Mutating an antibody Fv against a Sorangium cellulosum DUF4157 domain-containing protein

Target sequence: MPGRPLFPAEFELATRVFMATLPYPKIFITPLTGLQSRPFTSTVPPLVAGCVPLAYTINVGLNGFIHGMDTVQPATLVHELTHVWQGAHRLISSQYMWESIAHQAMGWIRGTDHYRYVPGQSWSSYNVEQQASIVEDWFARGERTDDPLYRYIRDDIRSLLWFF

Starting binder, numbered sequentially along each chain (H: heavy, L: light; unprefixed residues are the target's): VH: QVQLVQSGAEVKKPGASVKVSCKASGYTLTNFYLHWVRQAPGQGLEWMGETVLFPNYQTYNEKFKGKATMTRDTSTSTAYMELSSLRSEDTAVYYCTIERPGSKMLSYWGQGTLVTVSS VL: DIVMTQTPLSLSVTPGQPASISCRSSQSLQYSDGTNDLEWYLQKPGQSPKLLIYKASNRFSGVPDRFSGSGSGTGFTLKISRVEAEDVGVYYCFQDLYTPYTFGGGTKLEIK

Here is the predicted structure of the unmutated complex.
């Protein structure tokens, strides 16, 4: 079958960052990748337009699929989990937006500037890739509560509970 | 309708340790920050740190690192704070309080636990 | 650490008269979205603290409208338009923008 749930260690990494804000039962890891082996997030579309996706697939390649992204590319997993968060909380709400994210992972759109950001702006002023980069950078820099980026995790990411 | 019930008052000798509990009922799932705040007799409030019940994640005020250890038991929805190597200066009321992430509101407070350290 | 300085240290007010409490922070508490991470708490005698005002100017649910908060950046004010006997206690400002989070030293309000 094409996907698996998060391994226990991947789940613990995710909950350390996102707490109860992700739809964990709907998250699956697959061995697929984007162009140049870049992981990306895709969805099983909702049955009703405007609803949240039925499932989220994080396509990580064979190595991450077998060995766990918590070991292979933990910061990249955090980046892609932020896209799951954005989908679950309707910041990514259209098929076009999901395709744009997939195209960037496949190298279709020349968009290194989509990931660059100036710290200190409001969370809502960042685009979805900048938001994912902020969370990734906080994680990669040591998950420190004295990091200026921590406020975006503590007060923006974690403020939106997932209820199901 | 969140309620926080703390353990009872403790009298300890210098050098001992004490473990204060804070049991949450209602909505103390993984979606709250739990803070510890102390108040020495006749003094103001002092923030000691925060924790979550799941996962086990803590932020300590540097002043209390090595003195305080914050832990929890998710099966009982209980947070704990252990104070080690007690000194008379540790005599205080210790409060637990919770914050819904992003709210910036310490909306619910435990009743406080008096810890007295005397020879 | 951000130092929070409250003035006055105490005040004595005749019931029905206004009261004003100031809080000054050693650094700006304004976040990038324009909000200020400054709260006001009241601790009545023998009780746990209770929230009055959050994010500088928002009244918490159930707090009477005679309480109001204002200010931004480094200077903040709590006002009570008409003091009542039940308002007796110690008022604390609290910043929760930068760890370690810090309280002001408190302002004791008494009735004349």
């Amino acid at each position: 079958m094409p996907g698996r749930p998060l391994f226990p260690a991947e789940f613990e990494l995710a909950t350390r960052v996102f707490m109860a804000t992700l739809p964990y039962p709907k998250i699956f890891i697959t061995p697929l990748t984007g162009l140049q082996s870049r992981p990306f997030t895709s969805t099983v579309p909702p049955l009703v337009a405007g609803c949240v996706p039925l499932a989220y697939t994080i396509n990580v390649g064979l190595n991450g699929f077998i060995h766990g992204m918590d070991t292979v590319q933990p910061a990249t997993l955090v980046h892609e989990l932020t896209h799951v968060w954005q989908g679950a909380h309707r910041l990514i709400s259209s098929q076009y937006m999901w395709e744009s994210i997939a195209h960037q992972a496949m190298g279709w759109i020349r968009g290194t500037d989509h990931y660059r950001y100036v710290p200190g702006q409001s969370w809502s002023s960042y685009n979805v890739e900048q938001q994912a980069s902020i969370v990734e950078d906080w994680f990669a820099r040591g998950e420190r509560t004295d990091d200026p980026l921590y406020r975006y995790i503590r007060d923006d990411i974690r403020s939106l509970l997932w209820f199901f | 309708q969140v309620q926080l019930v703390q353990s009872g008052a403790e009298v300890k000798k210098p050098g001992a340790s004490v473990k204060v509990s804070c049991k949450a009922s209602g909505y103390t799932l993984t979606n709250f920050y739990l803070h510890w705040v102390r108040q020495a007799p006749g003094q103001g409030l002092e923030w000691m740190g925060e924790t979550v019940l799941f996962p086990n994640y803590q932020t300590y005020n540097e002043k209390f690192k090595g003195k305080a250890t914050m832990t929890r038991d998710t099966s009982t929805s209980t947070a704990y704070m252990e104070l080690s190597s007690l000194r008379s200066e540790d005599t205080a009321v210790y409060y637990c309080t919770i914050e819904r992430p992003g709210s910036k509101m310490l909306s619910y407070w435990g009743q406080g636990t008096l810890v007295t350290v005397s020879s | 650490d951000i130092v929070m300085t409250q003035t006055p240290l105490s005040l004595s007010v005749t019931p029905g008269q206004p009261a004003s409490i100031s809080c000054r922070s050693s650094q700006s508490l304004q976040y990038s979205d324009g909000t200020n991470d400054l709260e006001w708490y009241l601790q009545k005698p023998g009780q746990s603290p209770k929230l009055l005002i959050y994010k500088a100017s928002n009244r918490f649910s159930g707090v009477p409208d005679r309480f109001s908060g204002s200010g931004s950046g480094t200077g903040f004010t709590l006002k009570i338009s008409r003091v009542e006997a039940e308002d007796v206690g110690v008022y604390y400002c609290f910043q929760d923008l930068y760890t370690p989070y810090t309280f002001g030293g408190g302002t004791k309000l008494e009735i004349k």

All structures and outcomes here were computed, not measured, with each effect judged by comparing predicted interfaces.

The first variant changed K to Y at position H:104, in CDR-H3. The lysine formed a salt bridge with D155 but lay near the like charges of R151 and R154. Given this mutation, the binder was predicted to bind far worse. No reliable pose emerged, suggesting that the starting design needed the salt bridge or could not accommodate the ring.

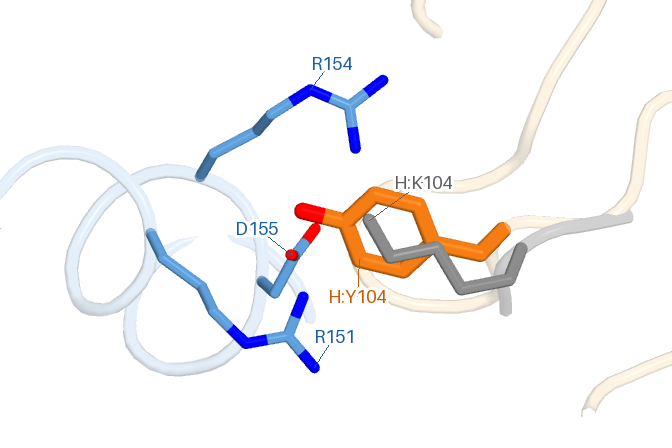
K to Y at H:104 on the earlier pose, near R151, R154 and D155, with the old side chain gray, the new orange and target residues blue. Dashes in these pictures mark polar contacts in a single prediction; only those that persist from model to model count as bonds in the text.

Next came G to A at position H:102, where glycine grazed R154, D155 and S159. With alanine installed, the modelled binder proved far inferior and found no dependable placement. Even a methyl group can restrict a loop's backbone, but such faint contacts did not explain the drop.

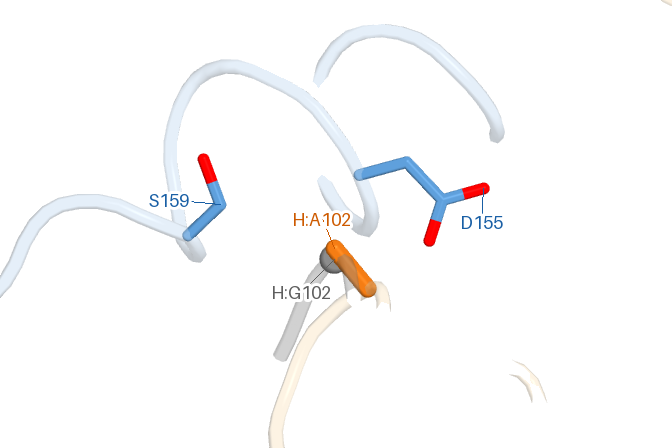
G to A at H:102, beside D155 and S159.

E to S at position H:99 replaced a glutamate that formed a salt bridge with R154 and sat near the like-charged D155. When it was applied, predicted contact weakened sharply, leaving the pose uncertain. Short, neutral serine presumably could not replace the pairing with arginine.

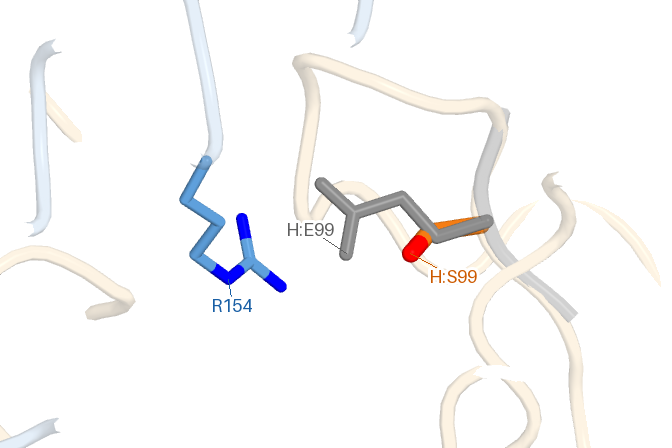
E to S at H:99 on the earlier pose, with R154.

Y to V at position H:33 altered a CDR-H1 tyrosine that rested against M19 and R154 and hydrogen-bonded to R158 and the R154 backbone. The predicted binding outlook was strongly negative. No convincing complex formed, probably because valine has neither the ring's reach nor its hydroxyl.

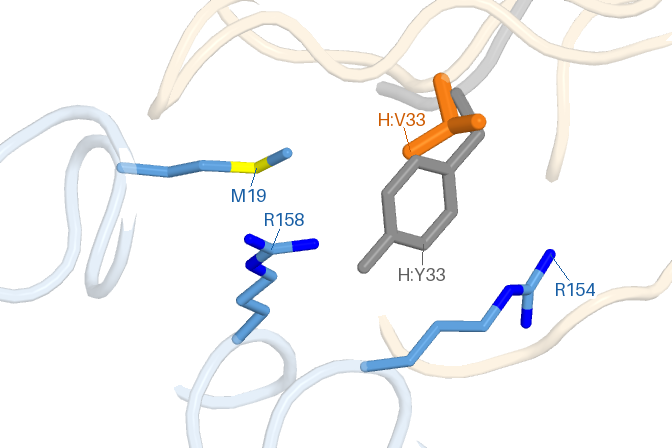
Y to V at H:33 on the earlier pose, with M19, R154 and R158.

The starting design, still the incumbent, then received E to D at position H:99, S to N at position L:32 and D to G at position L:37. H:E99 paired with R154, and L:D37 with R151, while L:S32 touched Q121 and hydrogen-bonded to the backbones of G120 and S122. Given all three, the binder was expected to bind far worse. The pose was unreliable. Shortening one acid and removing another may have undone the arginine pairings, though no mutation could be blamed individually.

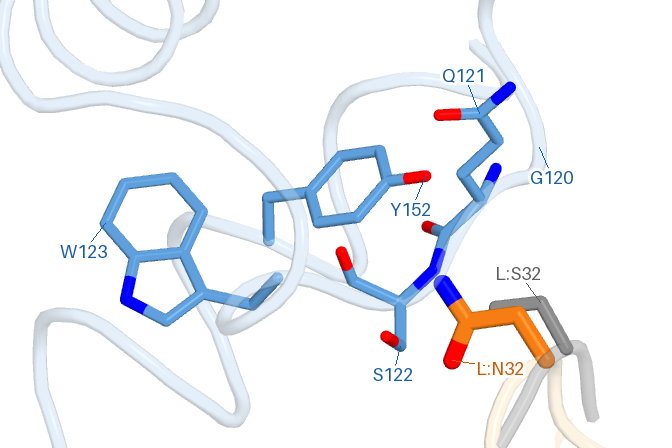
S to N at L:32 on the earlier pose, with G120, Q121, S122, W123 and Y152.

Another variant combined Y to F at position H:33, E to D at position H:50 and K to Q at position H:104. The original residues hydrogen-bonded to R158 and formed salt bridges with R154 and D155, respectively. With these installed, the binder was predicted to be far inferior, again without a settled pose. Each substitution looked conservative, but together they removed a hydroxyl, some reach and a charge, plausibly too much polar chemistry at once.

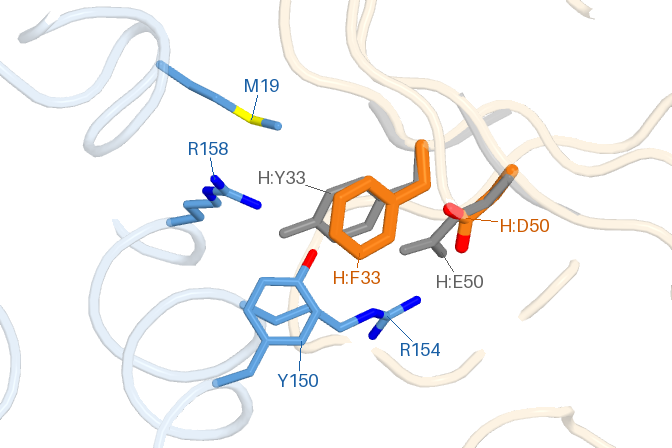
Y to F at H:33 and E to D at H:50 on the earlier pose, with M19, Y150, R154 and R158.

T to L at position H:30 was tried with E to S at position H:99 and K to T at position H:104. The threonine brushed M19 and A20, and the others held salt bridges to R154 and D155. When these were applied, modelled contact weakened greatly and no trustworthy pose remained. The serine had been enough to do that alone, so little was learned about its companions.

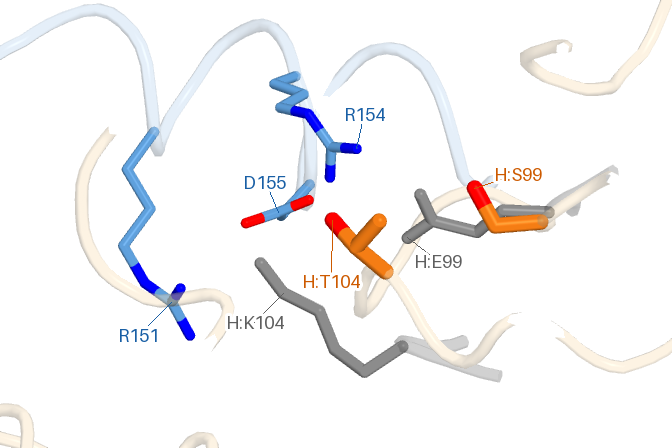
K to T at H:104 and E to S at H:99 on the earlier pose, with R151, R154 and D155.

D to Y at position L:37, in CDR-L1, replaced the aspartate that paired with R151 but lay near D155. The predicted outlook was positive, and this variant became the incumbent. The tyrosine only grazed R151, but H:K104 now packed against D155, and L:Y31 touched S122 and hydrogen-bonded to the Q121 backbone. Relieving repulsion from D155 may have helped, although the glycine variant had also removed that charge, so the ring could matter too.

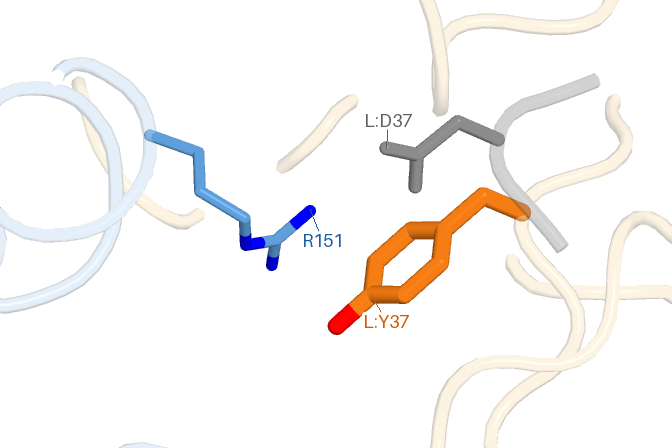
D to Y at L:37, beside R151.

The new incumbent received K to Y at position H:104, L to F at position L:97 and Y to L at position L:98. The lysine still paired with D155, L:L97 skimmed R151, and L:Y98 had no consistent contact. Given this set, the binder was predicted to bind far worse. No credible pose appeared, possibly because the lysine's loss again went uncompensated.

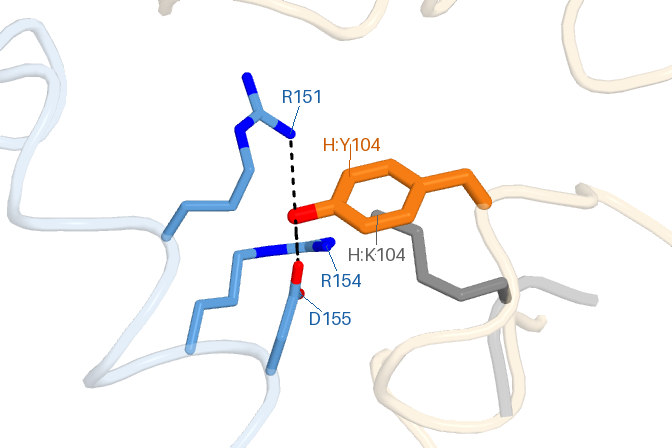
K to Y at H:104, with R151, R154 and D155.

A related variant took K to Y at position H:104, Y to L at position L:98 and D to G at position L:33, whose aspartate lightly touched S122. With these installed, the modelled binder proved superior, and all three were carried forward. H:Y104 made no lasting contact, L:G33 formed a backbone-to-backbone hydrogen bond with G120, and L:L98 lay against D146 and P148. L:Y31 gained P148 and Y152, while H:P55 shifted from R16 to T15. Hydrogen bonds from H:Y33 to the R154 backbone and from H:Y57 to E143 disappeared. Glycine may have let CDR-L1 settle closer, making the lysine dispensable, but the preceding variant also differed at L:97, so the credit remained shared.

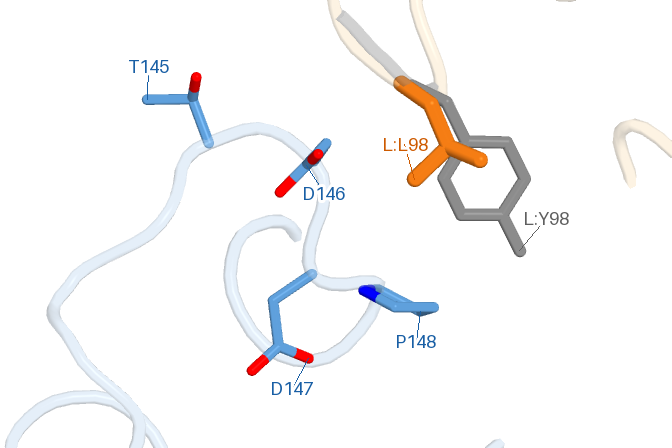
Y to L at L:98, with the old binder laid onto the new pose, near T145, D146, D147 and P148.

Next were T to L at position H:30, Y to F at position H:57 and G to A at position H:102. By then the threonine had no stable contact, the tyrosine brushed R16 and E143, and the glycine grazed R154, D155 and S159. When these were applied, predicted contact strengthened, giving a new incumbent. H:F57 packed against M19, H:L30 lightly met M19 and L161, H:A102 skimmed D155 and S159, and H:P101 gained S159. Greater hydrophobic coverage of M19 was a plausible reason. The alanine, harmful alone earlier, was at least tolerated in this company.

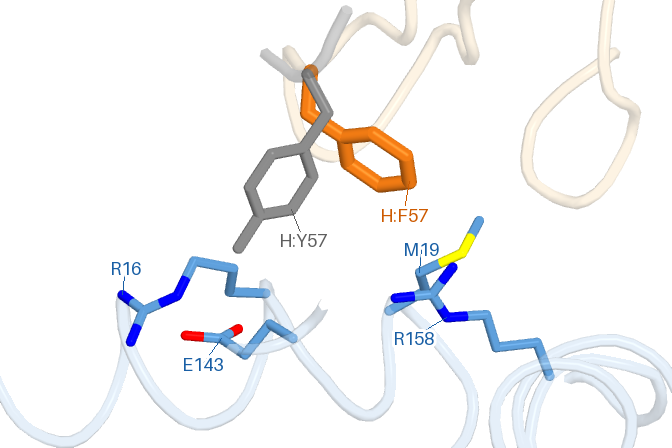
Y to F at H:57, with R16, M19, E143 and R158.

Y to M at position H:33 revisited the tyrosine lying against R154 and hydrogen-bonding to R158. The predicted outlook was strongly negative. Methionine merely brushed Y150, and H:E50 lost its salt bridge with R154. H:E99 pressed against R154 but neared D155, and L:K55 approached the like-charged R154. The tyrosine seemed to organize this charged cluster in a way a flexible hydrophobe could not.

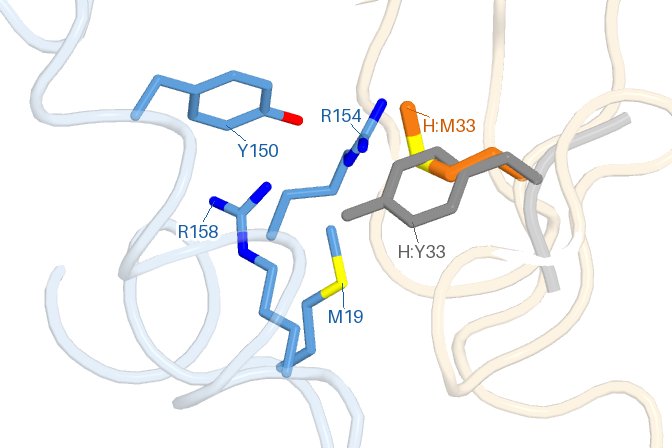
Y to M at H:33, with M19, Y150, R154 and R158.

L to F at position L:97 was then tried alone, on a CDR-L3 leucine that now rested against R151. Given phenylalanine, the binder was expected to bind better, and the mutation was kept. The ring retained R151 and added P148, probably because its broad face suited both arginine and proline.

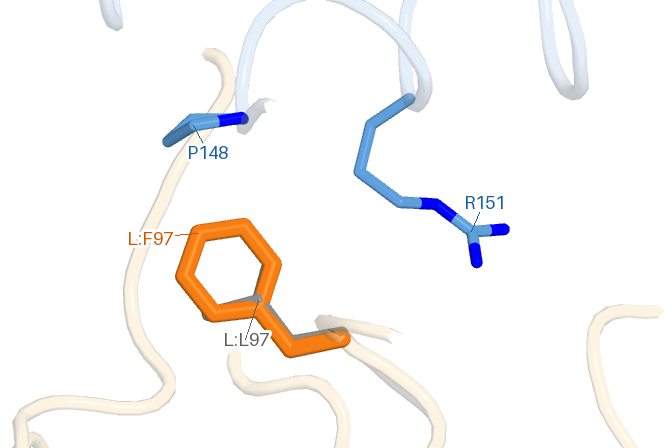
L to F at L:97, beside P148 and R151.

Y to F at position L:31 removed the hydroxyl from a ring nestled against P119, G120, P148 and Y152. With it installed, the modelled binder proved about equivalent, and the incumbent stayed. Phenylalanine kept those contacts, although L:S32 lost Y152, suggesting that the ring mattered more than its hydroxyl.

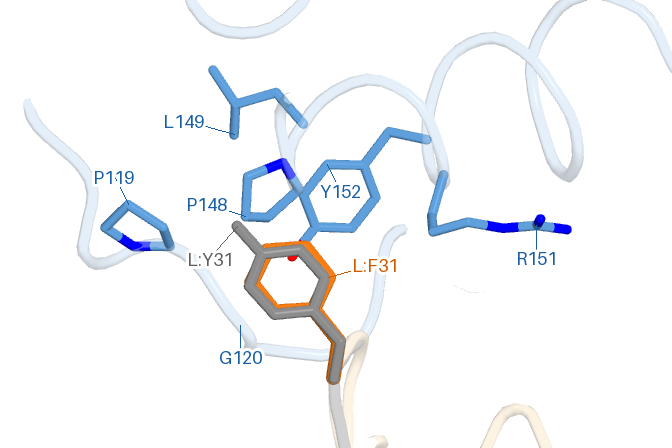
Y to F at L:31, with P119, G120, P148, L149, R151 and Y152.

The best design carried H:L30, H:F57, H:A102, H:Y104, L:G33, L:Y37, L:F97 and L:L98. It had a confidently modelled interface and was predicted to bind far better than the start.

Final sequences: VH: QVQLVQSGAEVKKPGASVKVSCKASGYTLLNFYLHWVRQAPGQGLEWMGETVLFPNFQTYNEKFKGKATMTRDTSTSTAYMELSSLRSEDTAVYYCTIERPASYMLSYWGQGTLVTVSS VL: DIVMTQTPLSLSVTPGQPASISCRSSQSLQYSGGTNYLEWYLQKPGQSPKLLIYKASNRFSGVPDRFSGSGSGTGFTLKISRVEAEDVGVYYCFQDFLTPYTFGGGTKLEIK

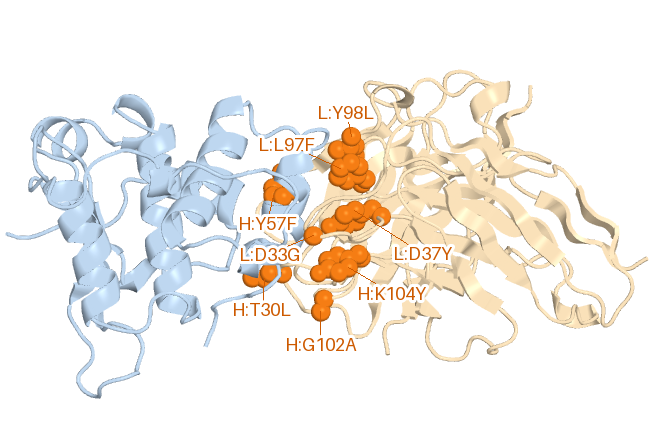
The final complex, with the target pale blue, the binder pale orange and the changed side chains as orange spheres.

The predictions favored a polar center around R154, with glutamates at H:50 and H:99 for salt bridges, L:Y101 for a hydrogen bond, and H:Y33 lying against it while bonding to R158. Around that center they favored hydrophobic coverage: H:F54, H:P55 and H:F57 over M19, an aromatic ring at L:31, and L:F97 and L:L98 against P148. Tyrosine suited L:37, ultimately packing against R151 and hydrogen-bonding to D155, while L:S32 and L:G33 met G120 through their backbones and L:T99 hydrogen-bonded to T145.

They disfavored replacing H:Y33 or shortening the central glutamates, though H:E50 was never changed alone. Mutations at H:102 and H:104 were safe only alongside other changes, so neither should be transplanted by itself.